# Fitting a minibinder to an Aerococcus phosphoglycerate mutase family protein

A histidine near the start of the chain is the signature residue of the phosphoglycerate mutase family. Our target was a family member from Aerococcus, and the starting design, an 89-residue minibinder, placed its tail against that histidine.

Target sequence: MDLYLARHGQSVRNVDGQFYGRLDPHLTPLGQRQAQTLGQTLSGKRIDRLVTSRMQRTQETAQIIADSLKTENDFQAFPWTREADLNERDLGVWEGKTAQEIEAMDPKTWWEYIDQPFLTTPAEAESYFAFRDRVLKALFRVFSSASDGGSYFLLGHHGWLRLLVSRLLNLDVKYFDCHFTQGKIYRYAIDQTLFLNRLIEAIEEGDEKCQNMVEI

Starting binder: MSKEEKKEKKREEIKRLLKIFEILKNAPGMSIDEVLSKLSEEDRDLLMRHFGVDPEALEKIVKGDKEALQELMNDMFEQFNVPSPDDFS

In silico complex, binder last:
Amino acid sequence: MDLYLARHGQSVRNVDGQFYGRLDPHLTPLGQRQAQTLGQTLSGKRIDRLVTSRMQRTQETAQIIADSLKTENDFQAFPWTREADLNERDLGVWEGKTAQEIEAMDPKTWWEYIDQPFLTTPAEAESYFAFRDRVLKALFRVFSSASDGGSYFLLGHHGWLRLLVSRLLNLDVKYFDCHFTQGKIYRYAIDQTLFLNRLIEAIEEGDEKCQNMVEI
Amino acid sequence: MSKEEKKEKKREEIKRLLKIFEILKNAPGMSIDEVLSKLSEEDRDLLMRHFGVDPEALEKIVKGDKEALQELMNDMFEQFNVPSPDDFS
């Protein structure tokens, strides 16, 4: 099966260098142009299903892509799956703050996160393991009915796109070494049985296996 | 190098990057010479030689181009493999 991966377009909080996950800003004018560019790149490609989070920024990006494609003579609408469990990680009290503001207000948690990002949970945030678990289970729901010849467009957030690549698509790449430029599409081809087997294995690892991986 | 020495070195590098970014974030309304005067010689060398920040890029930042500043910030954090605001977004 073919997987096309992209981030939502730029938001105002990207421009201001703010941490955000649960906060749901609108796209900037550049973010809207990035979405139009994504639509142009997908032109003439077979897409059997669009998958997004339920966040406004992914849905605005997807709507602009869909509107761009509708202007084509041979456009065929594709099913759109919206998954709330594919929403970005809730960052709690870090939401809407810069790195400098966080370091000044809570230097202990900031430096613990730098040293142990998977084991450090800001106050009121999701733990990484809770985030990871809901994302993997959502991906299992989406792909449990997929076809081997299928083509899927996954429009999401940096946090779970990194998990998807580093744990399921390319095991040689570390989580924080996965980088997704806004306005670009990344294509992966993988056998569906291999993908689902890796996904089941990742769900069964749970918190215990993830804690051991952080030590590496 | 000990585990504690590696942590301390990484922390000092991140503090340096955050300081450079704060100076550049506050640059709108300054001259290029004023911005450069707030940076150490090492920080100026880091920006110009390592990250390839030329006068045109610095001019954009001084004029308040937030997208140019965000691009530089992302490059700095990625190259130093530092968790950034862009890790979850």

The binder's first helix lay along the target's W111 and I114, its fifth helix passed V15 and D16, and its tail reached into the pocket around H8. Each trial made a few swaps in the working design, the best binder up to that point, and was compared with it. All structures and binding effects here are computed estimates that only experiments could confirm.

## Trial 1: K10E/I14K/L18E/E67Q

K10E/I14K/L18E/E67Q left a much weaker predicted binder, with no reliable placement on the target. The binder's K10 and I14 had rested on the target's I114, I14 also on W111, and L18 on Q100, while E67 made little contact. Replacing two greasy side chains with charges plausibly spoiled that packing, though no single swap could be blamed. The starting design stayed.

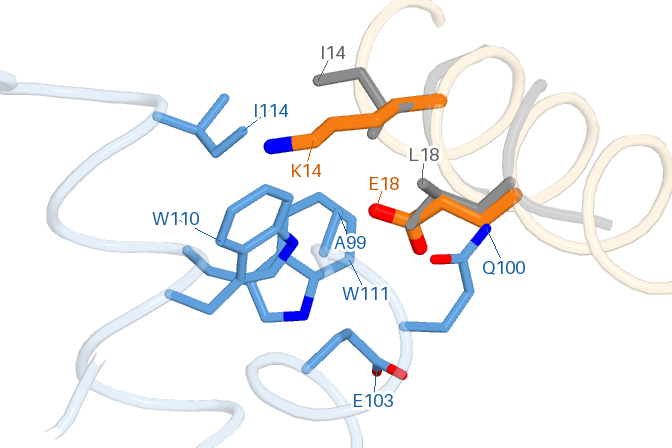
L18E and I14K near the target's Q100, W111 and I114, with the variant laid onto the earlier pose (old side chains gray, new ones orange, target residues blue). The close-ups each come from a single predicted structure, whose polar contacts are dashed; the text follows the consensus of the predictions, so the two can differ.

## Trial 2: F21L/Q70Y

With F21L/Q70Y, the model suggested, binding would probably be improved. The binder's Q70 had only grazed the target's N14 and V15, whereas tyrosine settled against both, perhaps because a ring offers more surface. L21 gave up a faint contact with the target's Q100. Elsewhere, the binder's M73 met the target's G17, and its D86 hydrogen-bonded to N14. Both swaps entered the working design.

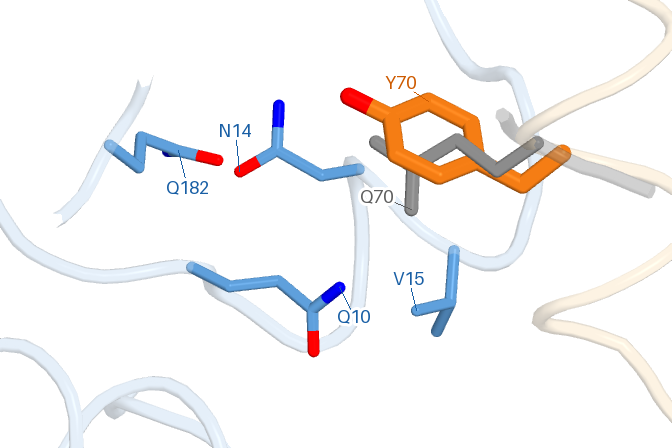
Q70Y with the target's Q10, N14, V15 and Q182.

## Trial 3: M73R/F88Y

Our calculations indicated that M73R/F88Y favored complex formation. R73 kept methionine's contact with the target's G17 and added hydrogen bonds to the backbone of N14 and V15, a natural job for arginine's donor-rich tip. The binder's Y88 stayed in phenylalanine's pocket, traded the target's Y128 for Y175, and hydrogen-bonded to its R89. Either swap could have helped, and both were kept.

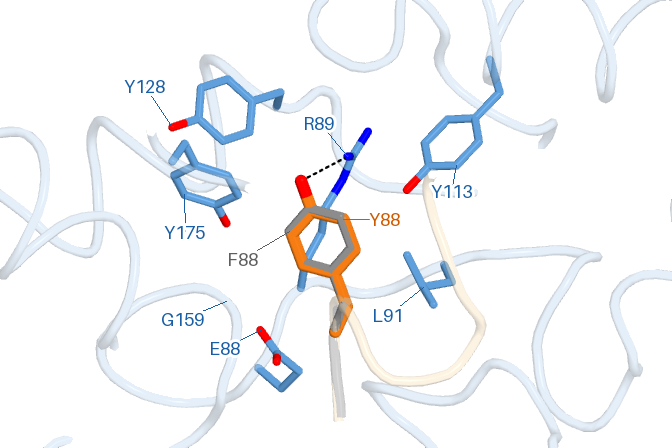
F88Y among the target's E88, R89, L91, Y128, G159 and Y175.

## Trial 4: L18Y/K66Y

Think of L18Y/K66Y as a large downgrade to predicted binding. The binder's L18 had nestled against the target's A99, Q100 and E103; tyrosine kept A99 and reached W110 but lost the others. Y66 still touched the target's V15 but could not replace lysine's salt bridge to D16. The binder's Y70 also slipped off V15, and its E67 lost a hydrogen bond to the target's Q10, suggesting that the added bulk disturbed the fit. We dropped the pair.

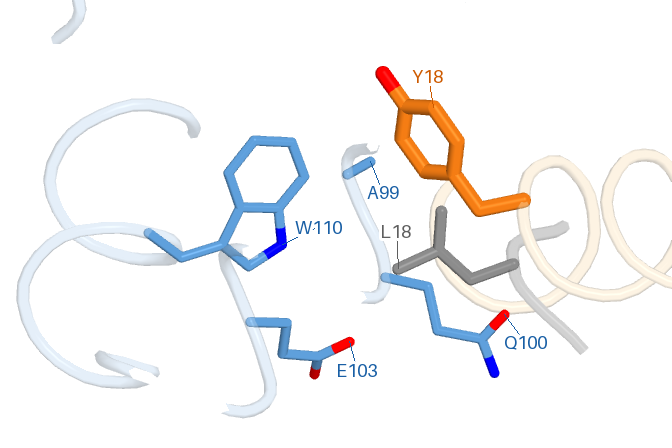
L18Y with the target's A99, Q100, E103 and W110.

## Trial 5: K7H/P83E

K7H/P83E made for a weaker binder in the model and was set aside. Histidine hardly reached the target's D115, where the binder's K7 had rested. E83 kept proline's contacts with the target's Y113 and I114 and added F176, but a carboxylate may be a poor match for such greasy neighbors. The binder's E78 also lost its hydrogen bond to the target's H179.

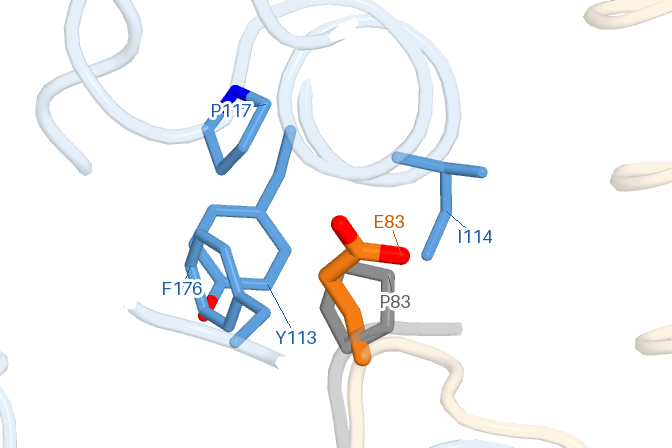
P83E with the target's Y113, I114, P117 and F176.

## Trial 6: K10R/Y88F

If K10R/Y88F were made, predicted binding would be about the same. R10 merely brushed the target's I114, where lysine by now had no lasting contact. The binder's F88 lost the hydrogen bond to the target's R89 and swung from Y175 back to Y128. Unless R10 hid a loss, the ring seemed to matter more than its hydroxyl. The working design kept K10 and Y88.

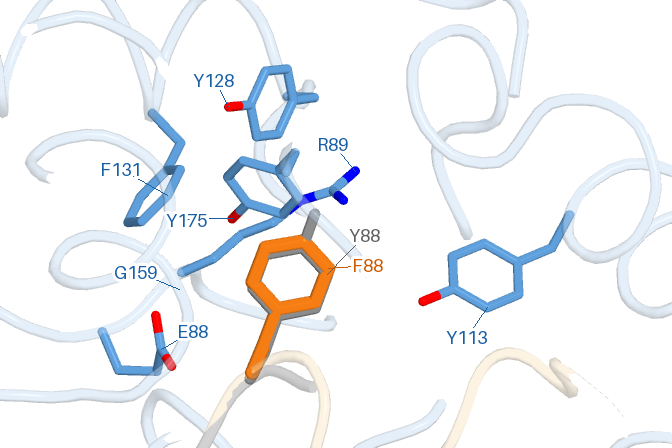
Y88F among the target's E88, R89, Y128, F131 and Y175.

## Trial 7: E67D/Y70I/F77Y

The calculations indicated that E67D/Y70I/F77Y disfavored complex formation. Aspartate lost the hydrogen bond from the binder's E67 to the target's Q10. I70 held on to the target's V15 but gave up tyrosine's contact with N14 and its hydrogen bond to Q182. Position 77 only skimmed the target's A99 with either ring. The binder's K66 lost its salt bridge too, so a loosened fifth helix was a likely cause. None of the swaps was kept.

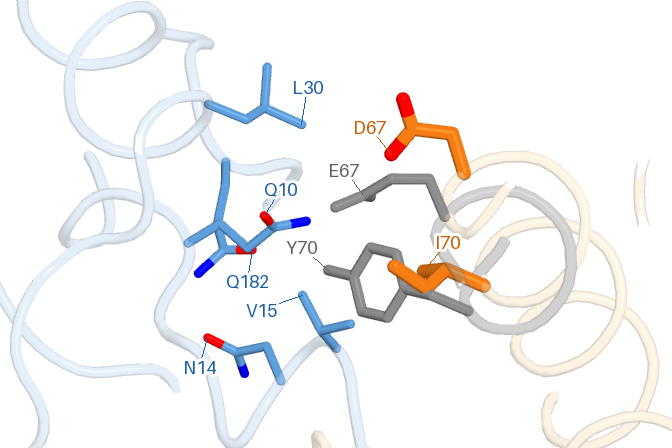
Y70I and E67D with the target's Q10, N14, V15, L30 and Q182.

## Trial 8: L21Y/E22L

L21Y/E22L amounted to a steep downgrade in modelled binding and was discarded. Y21 pressed on the target's Q100, which leucine had hardly touched, and position 22 remained marginal. Meanwhile, the binder's L18 lost its hold on the target's A99, Q100 and E103. The new ring may have gained its contact by prying that neighbor away.

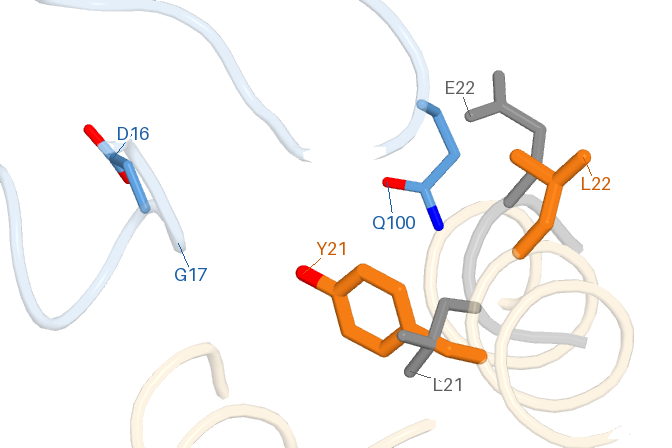
L21Y and E22L with the target's D16, G17 and Q100.

## Trial 9: L21F/F77L

L21F/F77L left the binder far weaker by prediction, so the working design stood. The restored F21 only grazed the target's Q100, as leucine had, and L77 lost a faint contact with A99. The binder's L18 came away from A99 and E103, and its R73 lost the hydrogen bond to the target's V15 backbone. Both swaps may have acted indirectly, through the binder's own packing.

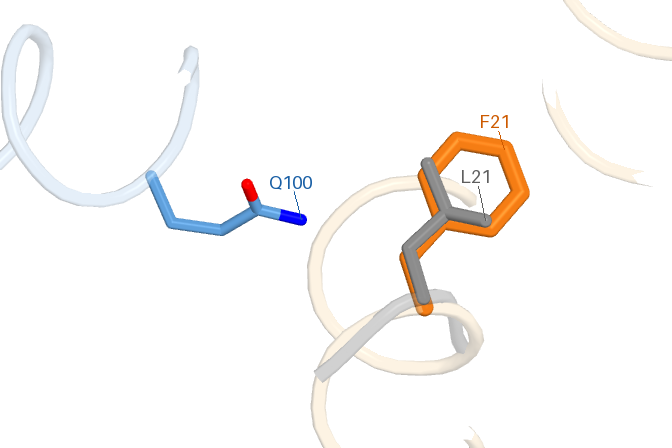
L21F beside the target's Q100.

## Trial 10: L21N/Y88K

With L21N/Y88K, binding would probably be severely compromised, and the model found no convincing arrangement for the complex. The binder's L21 had made little contact, but its Y88 had filled a pocket lined by the target's L91, F131 and Y175. Lysine would bring a charge and no ring to that space, although a polar N21 could also have unsettled the binder. Neither swap went forward.

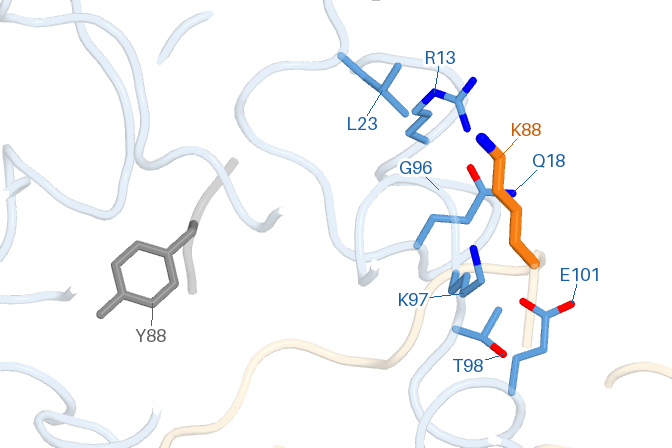
Y88K, with the variant laid onto the earlier pose, near the target's R13, Q18, L23, K97 and E101.

## Trial 11: R11Q/E67L/Y70T

By our calculations, R11Q/E67L/Y70T worked against complex formation. Q11 stayed on the target's W111 but lacked the charge for arginine's salt bridge to D115. L67 could not hydrogen-bond to the target's Q10 as glutamate had. T70 found the target's V15 backbone but surrendered tyrosine's packing and its bond to Q182. Any of these losses could have contributed, and we dropped the set.

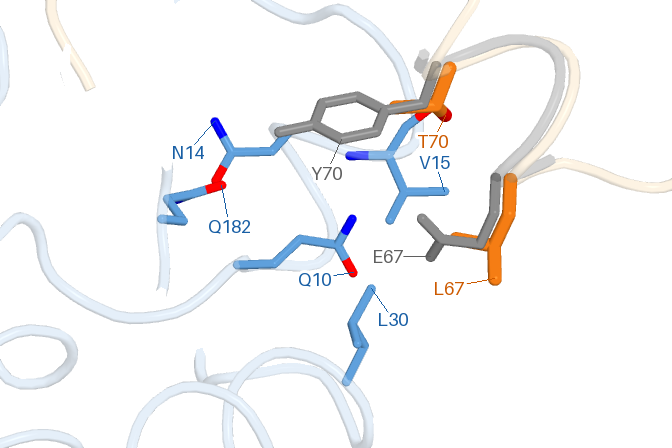
Y70T and E67L with the target's Q10, N14, V15, L30 and Q182.

## Trial 12: I14V/K25D/E67N

Think of I14V/K25D/E67N as a predicted upgrade to binding. The binder's V14 kept isoleucine's contacts with the target's W111 and I114 and added W110, perhaps because a smaller side chain let the helix sit closer. D25 hydrogen-bonded to the target's Q100, where lysine had found no partner, and N67 preserved the bond to Q10. The binder's R73 lost its bond to the target's N14 backbone. All three swaps joined the working design.

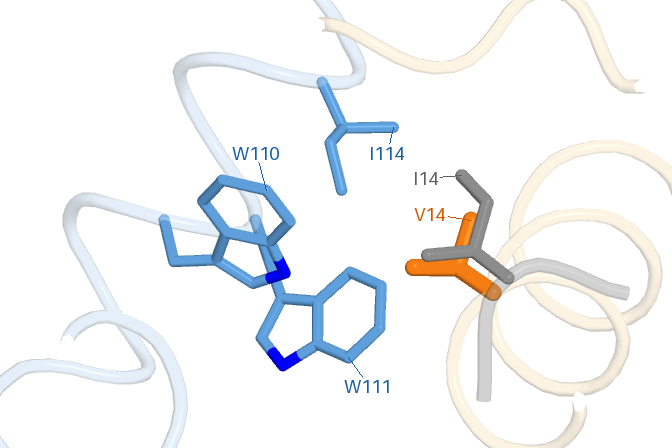
I14V with the target's W110, W111 and I114.

## Trial 13: K7M/S84G

K7M/S84G gave a binder predicted to be about equally good. Methionine lay against the target's D115 as the binder's K7 had, hinting that a long, flexible chain could serve there without a charge. Position 84 only brushed the target's F19, before and after. The working design was unchanged.

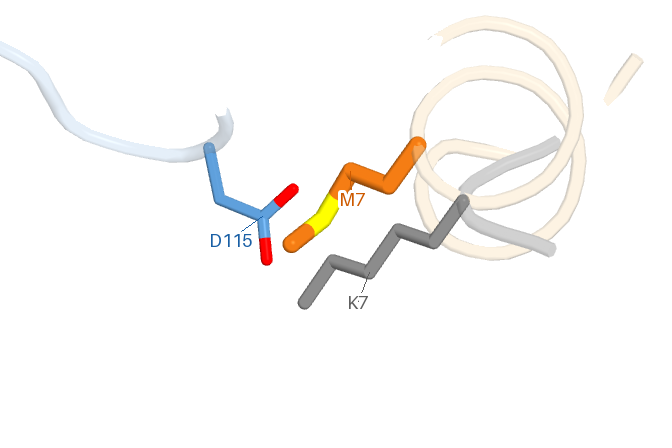
K7M beside the target's D115.

## Trial 14: M48L/A57T/E78R/S84G

If M48L/A57T/E78R/S84G were made, binding would be expected to improve. Binder positions 48 and 57 made no lasting target contact either way. R78 leaned on the target's H179 without glutamate's hydrogen bond, and G84 lightly touched F19 and Y113. The binder's D86 gained a hydrogen bond to the target's H158 and its K10 returned to I114, while its P85 left the target's Q18. These small shifts did not clearly explain the gain. All four swaps were carried forward.

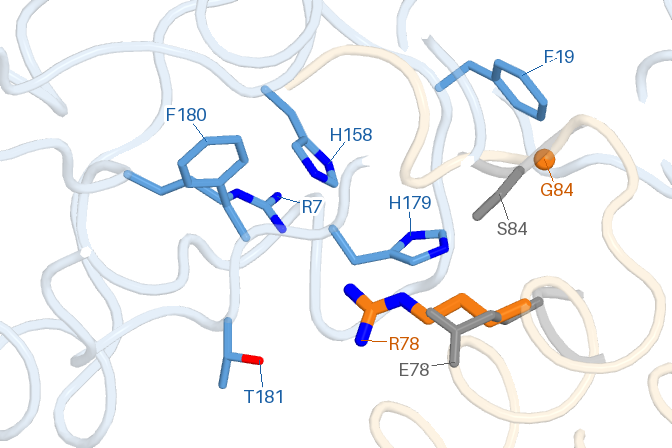
E78R and S84G with the target's R7, F19, H158 and H179.

## Trial 15: E5S/E13N

Our calculations indicated that E5S/E13N was roughly neutral toward complex formation. Neither binder position engaged the target before or after, which probably explained the indifference. We kept the working design.

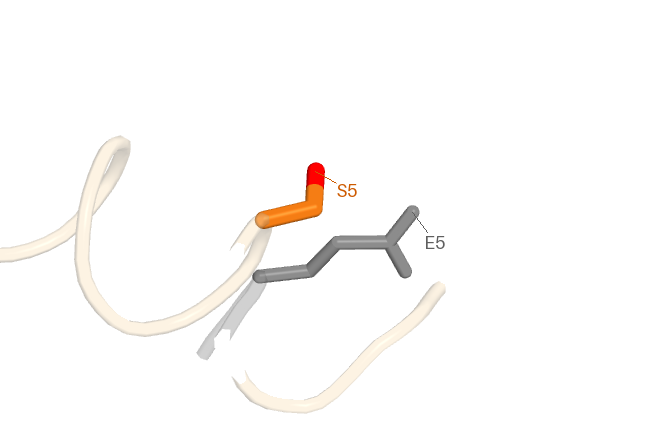
E5S, with no target residue close enough to draw.

## What this target wants

The best design came from trial 14. It carried I14V/F21L/K25D/M48L/A57T/E67N/Q70Y/M73R/E78R/S84G/F88Y and was predicted to bind far better than the start, with a confidently modelled interface.

Final binder: MSKEEKKEKKREEVKRLLKILEILDNAPGMSIDEVLSKLSEEDRDLLLRHFGVDPETLEKIVKGDKNALYELRNDMFRQFNVPGPDDYS

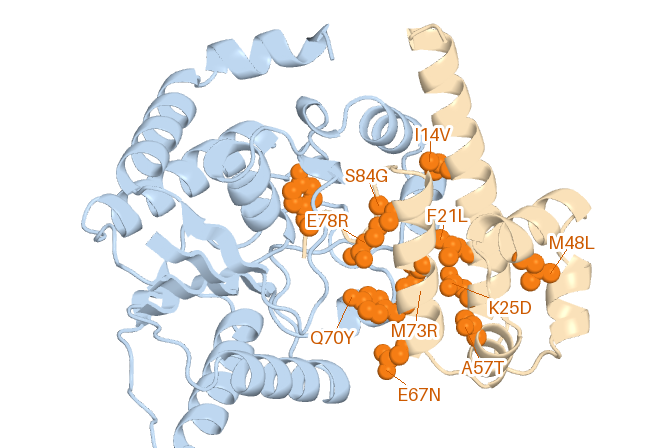
The whole final complex, with the target pale blue, the binder pale orange and side chains that differ from the start as orange spheres.

Since swaps always came in groups, preferences at single positions are inferences. On the binder's first helix, the predictions favor compact hydrophobic side chains at 14 and 18, against the target's W110, W111, I114 and A99. They also favor arginine at 11 for the target's D115, a hydrogen-bond acceptor at 25 for Q100, and leucine at 21.

On the fifth helix, they favor lysine at 66 for the target's D16, asparagine or glutamate at 67 for Q10, tyrosine at 70 over N14 and V15, and arginine at 73 for the nearby backbone.

In the tail, they favor proline at 83 and an aromatic ring at 88. The binder's D86 and D87 paired with the target's R7 and R162, and its S89 hydrogen-bonded around H8, though these three were never varied.

The predictions argue against charges at binder positions 14, 18, 83 and 88, rings at 18 and 21, smaller side chains at 70, and giving up the salt bridges at 11 and 66.